# Nanobody variants against an Agromyces YdhG-like protein

The target is a YdhG-like domain-containing protein from Agromyces: MNAKPTTVDEYLATFDGEAAERLAAVRATIREVLPYGEEKLRYDIPAISIRGRYWLHFAGWKQHIGLYPVPHTEGELEERIAPWRAAKDTVNLPYSKPLPLDLVRDIARLALELHGGDA

The starting nanobody, numbered sequentially along its chain: QLQLQESGPGLVKPSETLSLTCTVSGGSVTAGERPWGWIRQPPGKGLEWIGHIAVGEFTFYNPSLENRVTISVDTSKNQFSLKLSSVTAADTAVYYCARVLGPGGFNLWFDVRGQGTLVTVSS

A model of the two together, with the target as the first chain:
Amino acid sequence: MNAKPTTVDEYLATFDGEAAERLAAVRATIREVLPYGEEKLRYDIPAISIRGRYWLHFAGWKQHIGLYPVPHTEGELEERIAPWRAAKDTVNLPYSKPLPLDLVRDIARLALELHGGDA
Amino acid sequence: QLQLQESGPGLVKPSETLSLTCTVSGGSVTAGERPWGWIRQPPGKGLEWIGHIAVGEFTFYNPSLENRVTISVDTSKNQFSLKLSSVTAADTAVYYCARVLGPGGFNLWFDVRGQGTLVTVSS
């Protein structure tokens, strides 16, 4: 066992193949929505902040990428999110399915809408 | 300094629920942004991640187990626990509690873990 990554760049560098490509795309998509957010590891996984108080996390796993947290919402967006939901406001994006980057973007926009105002 | 100790029954009947508790000493289960979790090693096999909890925020479960597993925390006792329902002989393993999330890639990384406890599911 070797030293753990301490930055998001180091974290992503520990992946290869399709997982690495998908993680880079998810990161880039979230950063497009949150270009000024701080990026760091929280709970040993990548996270990007909104106003330093709310953190959207993402992680690579053996068979999927996870997003945390994705709060329940309403309407067409919730209908699009629902097939990907797992326990406790978690979204799982399996490598066995096309990566839904438009959905990732809209999830990041939801987080910004909910938490991007003055607190 | 920081120490983790597993406790719970070493023998569980098939179809019942495996229940283990991890007692944390030398530090607080709520300290820092470090997750707490469970791994296991079936006889003659490698380590398998079960899940872990970011206390008060979210839980991560191995998708192959997520419909049977619950990880919870009792902050007043400085403990966290594992429940794995509907067990079979395939769930026989040494179970470890740990502080550490893998750094990425497909391997788990640990900075502190317990000594492990064997749980046997009788056929």
């Amino acid at each position: 066992m070797n030293a753990k990554p301490t930055t998001v760049d180091e974290y992503l560098a520990t992946f290869d193949g399709e997982a690495a490509e998908r993680l880079a795309a998810v990161r880039a998509t979230i950063r497009e929505v949150l270009p000024y957010g701080e990026e760091k590891l929280r709970y040993d996984i990548p996270a990007i902040s909104i106003r330093g108080r709310y953190w959207l996390h993402f992680a690579g796993w053996k068979q999927h990428i996870g997003l945390y947290p994705v709060p329940h919402t309403e309407g067409e967006l919730e209908e699009r999110i629902a097939p990907w939901r797992a326990a406790k406001d978690t979204v799982n994006l399996p490598y066995s399915k096309p990566l839904p980057l438009d959905l990732v973007r809209d999830i990041a926009r939801l987080a910004l809408e909910l938490h991007g105002g003055d607190a | 300094q920081l120490q983790l100790q597993e406790s719970g029954p070493g023998l569980v009947k098939p179809s019942e629920t495996l229940s283990l508790t991890c007692t944390v000493s030398g530090g607080s289960v709520t300290a820092g942004e470090r997750p707490w979790g469970w791994i296991r090693q079936p006889p003659g096999k490698g380590l398998e991640w079960i899940g872990h909890i970011a206390v008060g925020e979210f839980t991560f479960y191995n998708p192959s187990l997520e419909n049977r597993v619950t990880i919870s925390v009792d902050t007043s006792k400085n403990q966290f626990s594992l429940k794995l329902s509907s067990v079979t002989a395939a769930d026989t393993a040494v179970y470890y509690c740990a502080r550490v999330l893998g750094p990425g890639g497909f391997n788990l990384w640990f900075d502190v873990r317990g000594q492990g406890t064997l749980v046997t599911v009788s056929s």

Every structure and binding effect described here is computed, not measured.

## The surface around target Y43 and D44

What happens when E33F in the binder's CDR1 is paired with P103W in CDR3? Predicted binding is far weaker. In the starting design, E33 forms a salt bridge with target R42 and a backbone hydrogen bond with target Y43, while P103 rests on target P5. Losing the charge or adding two bulky rings could be responsible, but the variant has no reliable pose and the two effects cannot be separated.

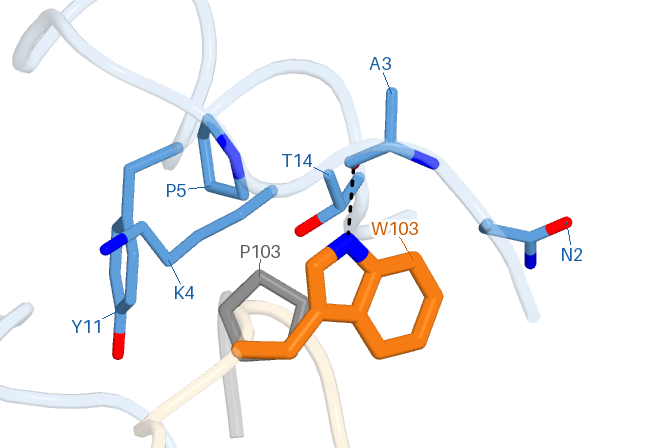
P103W near target P5 and Y11, with the old side chain gray, the new one orange and target residues blue. These views use one predicted model apiece and draw its polar contacts as dashes; the description keeps to bonds found in a majority of the models.

Does L101V in CDR3 make a difference? It is predicted to be harmless, with no real gain, so the starting design remains the incumbent. Valine keeps leucine's contact with target D44 and also meets target K4, which binder W109 lets go. Either aliphatic side chain seems to serve.

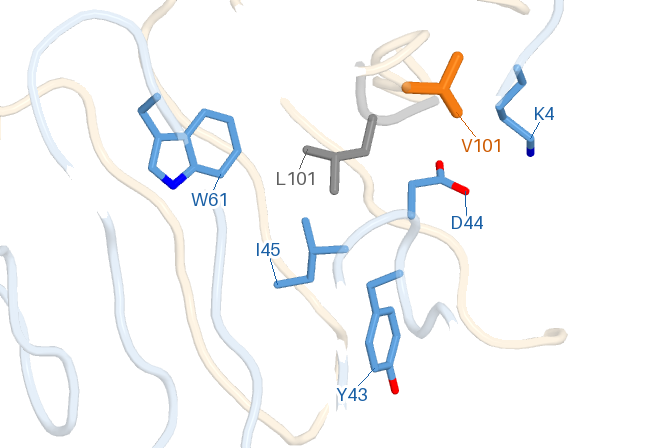
L101V beside target K4 and D44.

How about A54L in CDR2 together with L101S? The pair is expected to hurt. A54 ordinarily lies against target Y43 and L101 against target D44, but their replacements cannot be placed with confidence. Leucine may crowd the tyrosine, serine may offer too little packing surface, or both.

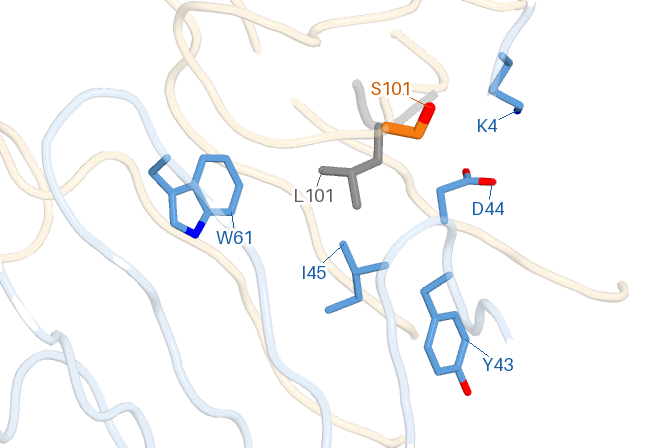
L101S with target K4, Y43 and D44.

What does G102K do in CDR3? It is predicted to weaken binding. Glycine only grazes target D44, and lysine might look like a natural partner for that acid. Yet no dependable pose emerges to explain the result. An opposite charge nearby does not guarantee a salt bridge.

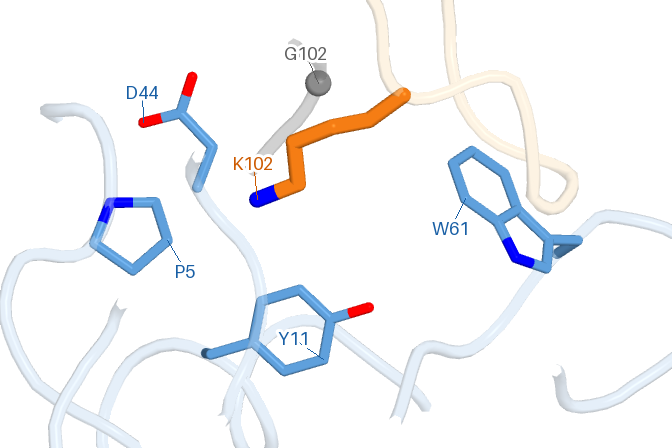
G102K near target D44 and W61.

What comes of adding a hydroxyl to CDR2 with F58Y? The replacement is predicted to destabilize the complex severely. F58 sits against the rings of target H57 and Y68. A hydroxyl could be costly there if it lacks room or a hydrogen-bond partner, though the variant's structure is too uncertain to tell.

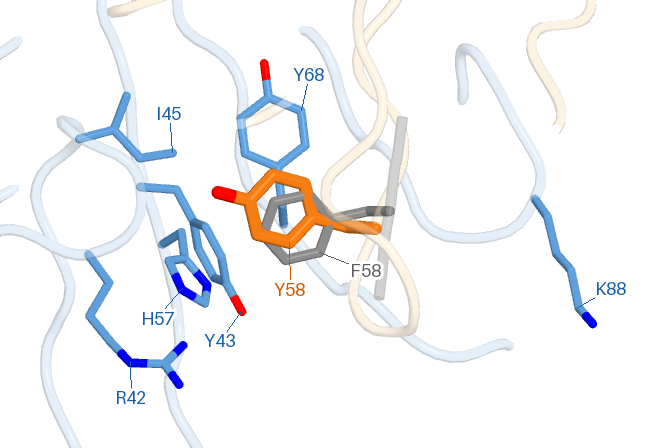
F58Y among target I45, H57 and Y68.

How does G102H fare? Predicted binding is stronger, and this variant becomes the incumbent. Where glycine hardly reaches target D44, histidine packs against both D44 and W61 and makes a backbone hydrogen bond to D44. These gains apparently outweigh the contacts lost between binder W49 and H52 and target W61, and between binder P63 and target H64.

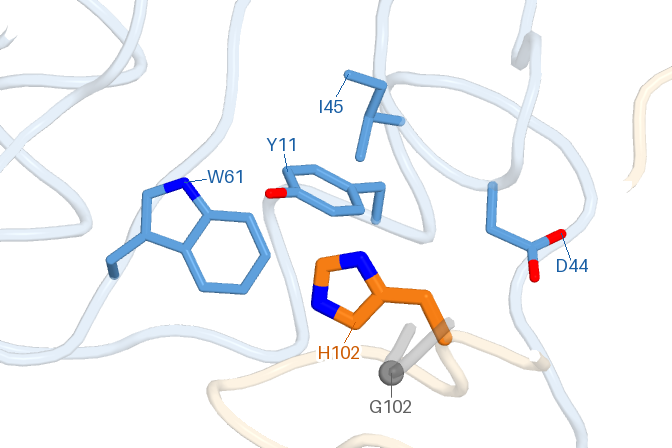
G102H beside target D44, I45 and W61.

What if the new incumbent takes A54L and H102M? Together they are expected to hurt badly, and no trustworthy pose results. Methionine removes the ring that lies on target D44 and W61, while leucine adds bulk beside target Y43. Both variants containing A54L lose ground, but neither tests it alone.

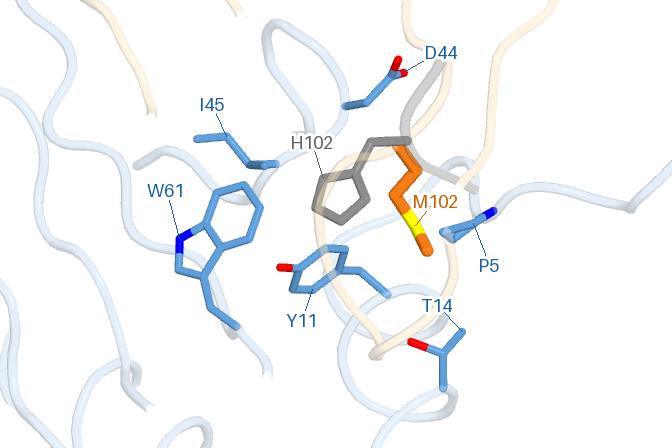
H102M with target D44, I45 and W61.

## CDR1 and CDR2 beside target R42 and Y43

Does E33D, which keeps the charge but shortens the side chain, matter? It is predicted to be harmful. In the incumbent, E33 forms salt bridges with target K40 and R42 and packs against R42 and Y43. Aspartate retains only the backbone hydrogen bond to Y43, suggesting that reach matters. Elsewhere some packing is gained, but CDR3 loses its hydrogen bonds to target D44 and T14.

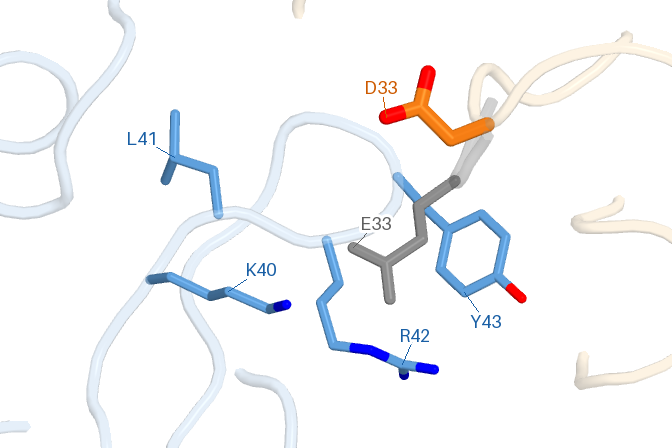
E33D near target K40, R42 and Y43.

What is the effect of A54P? Predicted binding is much weaker. Alanine tucks against target Y43, whereas the proline variant cannot be reliably positioned. Proline restricts the backbone and removes an amide hydrogen, so it may distort this stretch of CDR2.

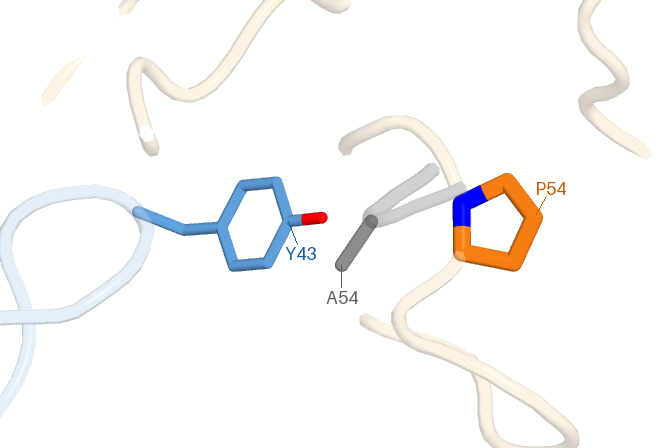
A54P next to target Y43.

And what about a hydrophobic residue in CDR1, with E33V? This is predicted to weaken binding. Valine merely brushes target Y43, giving up both salt bridges and the backbone hydrogen bond. Binder P35 also leaves Y43, although F58 gains it. Taken with E33D, the result suggests that this site wants both length and negative charge.

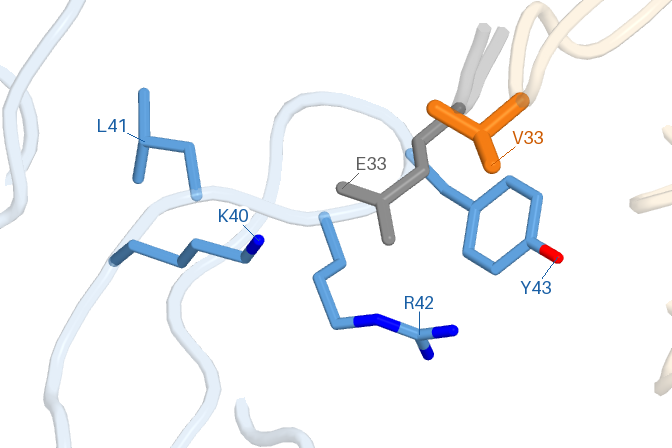
E33V with target K40, R42 and Y43.

## The patch around target W61 and Y68

What follows from exchanging two phenylalanines, with F60I in CDR2 and F106G in CDR3? The pair is predicted to strengthen binding greatly, and both replacements pass into the incumbent. I60 keeps the contacts with target W61 and Y68 but drops I45. G106 only skims target F15, G60, W61 and K62, all of which F106 packs against.

Meanwhile, binder W49 gains contact with target W61, F58 with target Y43, and T59 with target K88. Removing bulk may let the rest of the binder settle closer, but neither replacement can be credited alone.

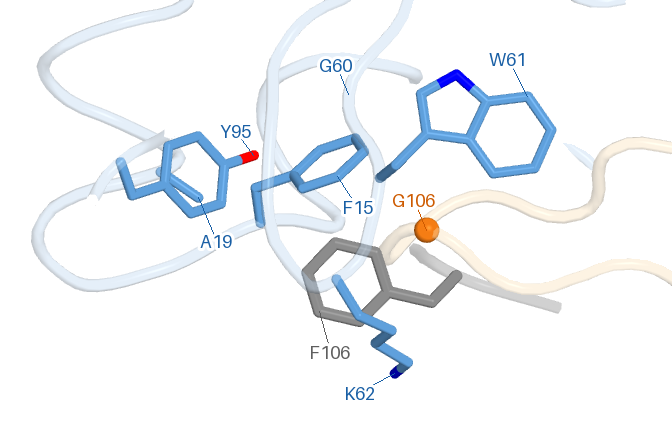
F106G near target F15, G60, W61 and K62.

How does the complex respond to I60E? Predicted binding is far weaker. The binder shifts to a different pose, in which glutamate leaves target W61 and Y68 and hydrogen-bonds to the backbone of target K88, D89 and T90. The aromatic patch probably suits a charge poorly, and the new hydrogen bonds do not appear to compensate.

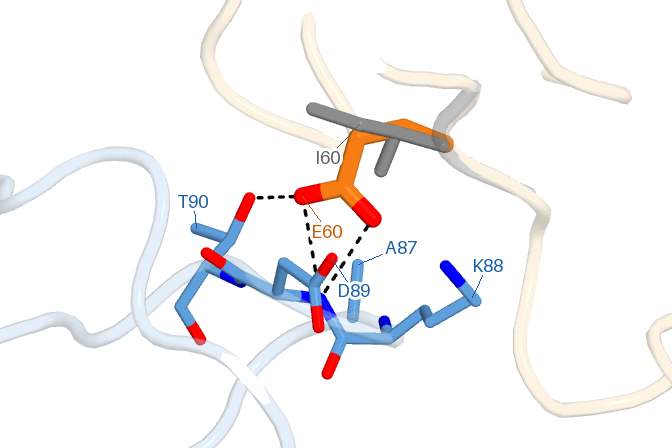
I60E near target K88, D89 and T90, with the old binder laid onto the new pose.

What about combining F58M with G106R? This is predicted to be very harmful. In the incumbent, F58 nestles among target Y43, I45, H57 and Y68, and G106 lies near target K62. Methionine may fill the ring's place poorly, or arginine may bring unwelcome bulk and positive charge. Without a credible pose or separate variants, the cause stays open.

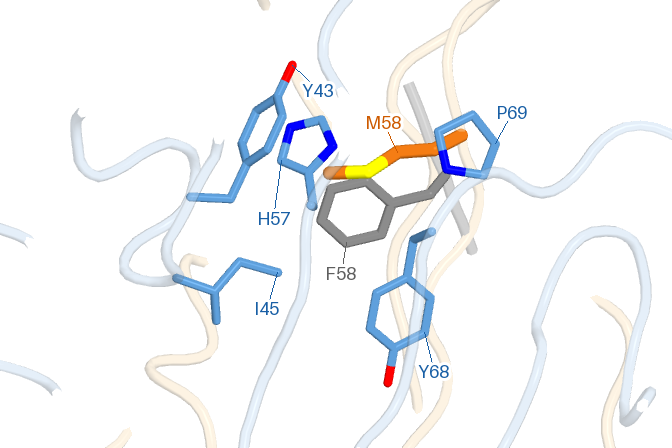
F58M among target Y43, I45, H57 and Y68.

## The loops facing target T14 and Y43

What does G104K bring to CDR3? It is expected to hurt. Glycine lightly touches target Y11, T14 and F15, while lysine packs against T14. That contact does not explain the loss, though the loop may depend on glycine's backbone freedom.

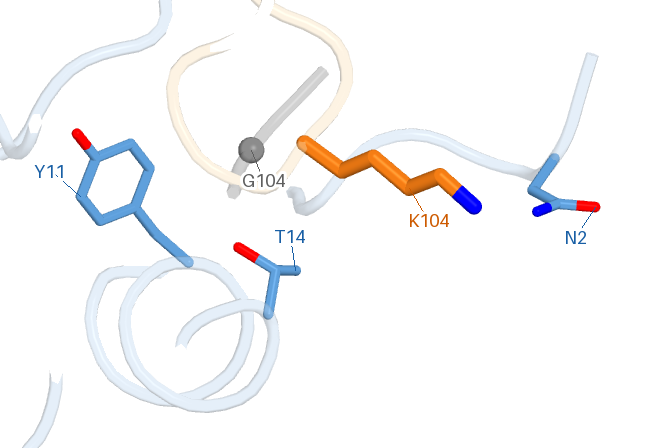
G104K beside target Y11 and T14.

How does P35S in CDR1 turn out? It is predicted to stabilize the complex, and the variant takes over as incumbent. Serine has less contact with target Y43 than proline does, and binder H52 replaces W49 against target W61. The contacts give no clear reason for the gain, but releasing proline's constraint may let the neighboring loops adjust.

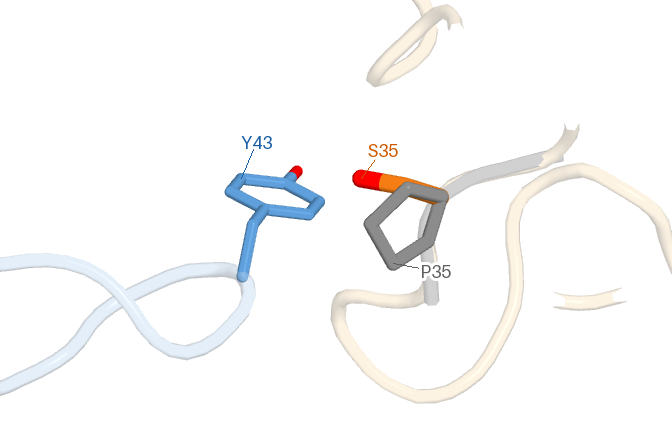
P35S next to target Y43.

What happens when H102Y exchanges one ring for another? Predicted binding is weaker. Tyrosine keeps histidine's packing against target D44, I45 and W61 and adds Y43, but the backbone hydrogen bond to D44 disappears. That bond, or the compact fit that allows it, seems to be worth more than extra surface.

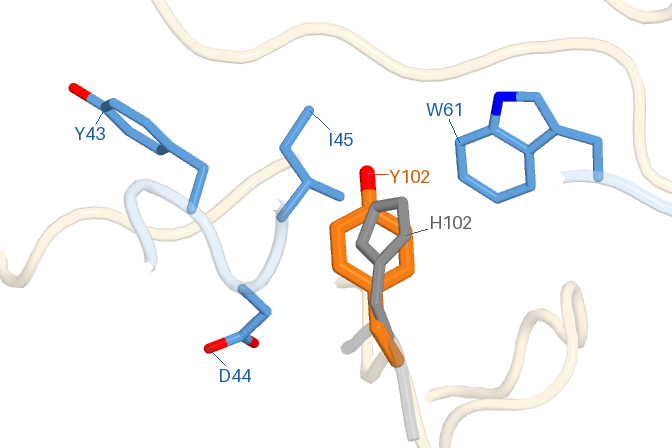
H102Y with target Y43, D44, I45 and W61.

Does G105T change the picture? Predicted binding is about the same, so the incumbent keeps its glycine. G105 makes backbone hydrogen bonds to target T14 and K62. Threonine retains the first and trades the second for packing against T14, apparently an even exchange.

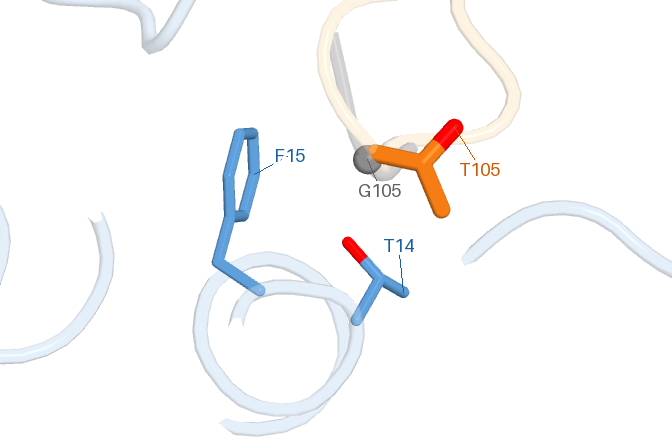
G105T beside target T14 and F15.

## What this target wants from a binder

The best design overall carries P35S, F60I, G102H and F106G, and its predicted binding is far stronger than that of the starting nanobody.

Its sequence is: QLQLQESGPGLVKPSETLSLTCTVSGGSVTAGERSWGWIRQPPGKGLEWIGHIAVGEFTIYNPSLENRVTISVDTSKNQFSLKLSSVTAADTAVYYCARVLHPGGGNLWFDVRGQGTLVTVSS

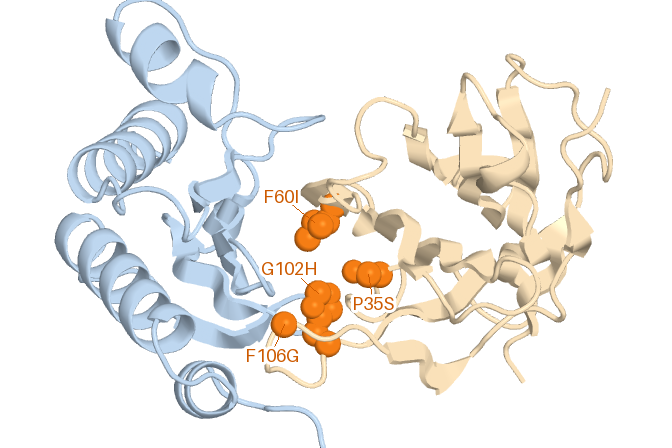
The whole final complex, with the target pale blue, the binder pale orange and side chains that differ from the start as orange spheres.

The predictions favor nonpolar CDR2 side chains against the target's aromatic residues. That means phenylalanine at binder position 58 among target Y43, I45, H57 and Y68, a hydrophobic residue such as isoleucine at 60 against target W61 and Y68, and alanine at 54 beside target Y43. Next to this patch, binder E33 and E57 pair with target R42, and position 33 appears to need glutamate's full reach.

In CDR3, they favor histidine at 102, which combines packing with a backbone hydrogen bond to target D44. Glycine is preferred to lysine at 104, and glycine at 106 does well together with I60. In CDR1, serine outperforms proline at 35. Valine at 101 and threonine at 105 are tolerated.

The replacements predicted to be most damaging on their own are proline at 54, tyrosine at 58 and glutamate at 60. The predictions also argue against aspartate or valine at 33, and against lysine or tyrosine at 102.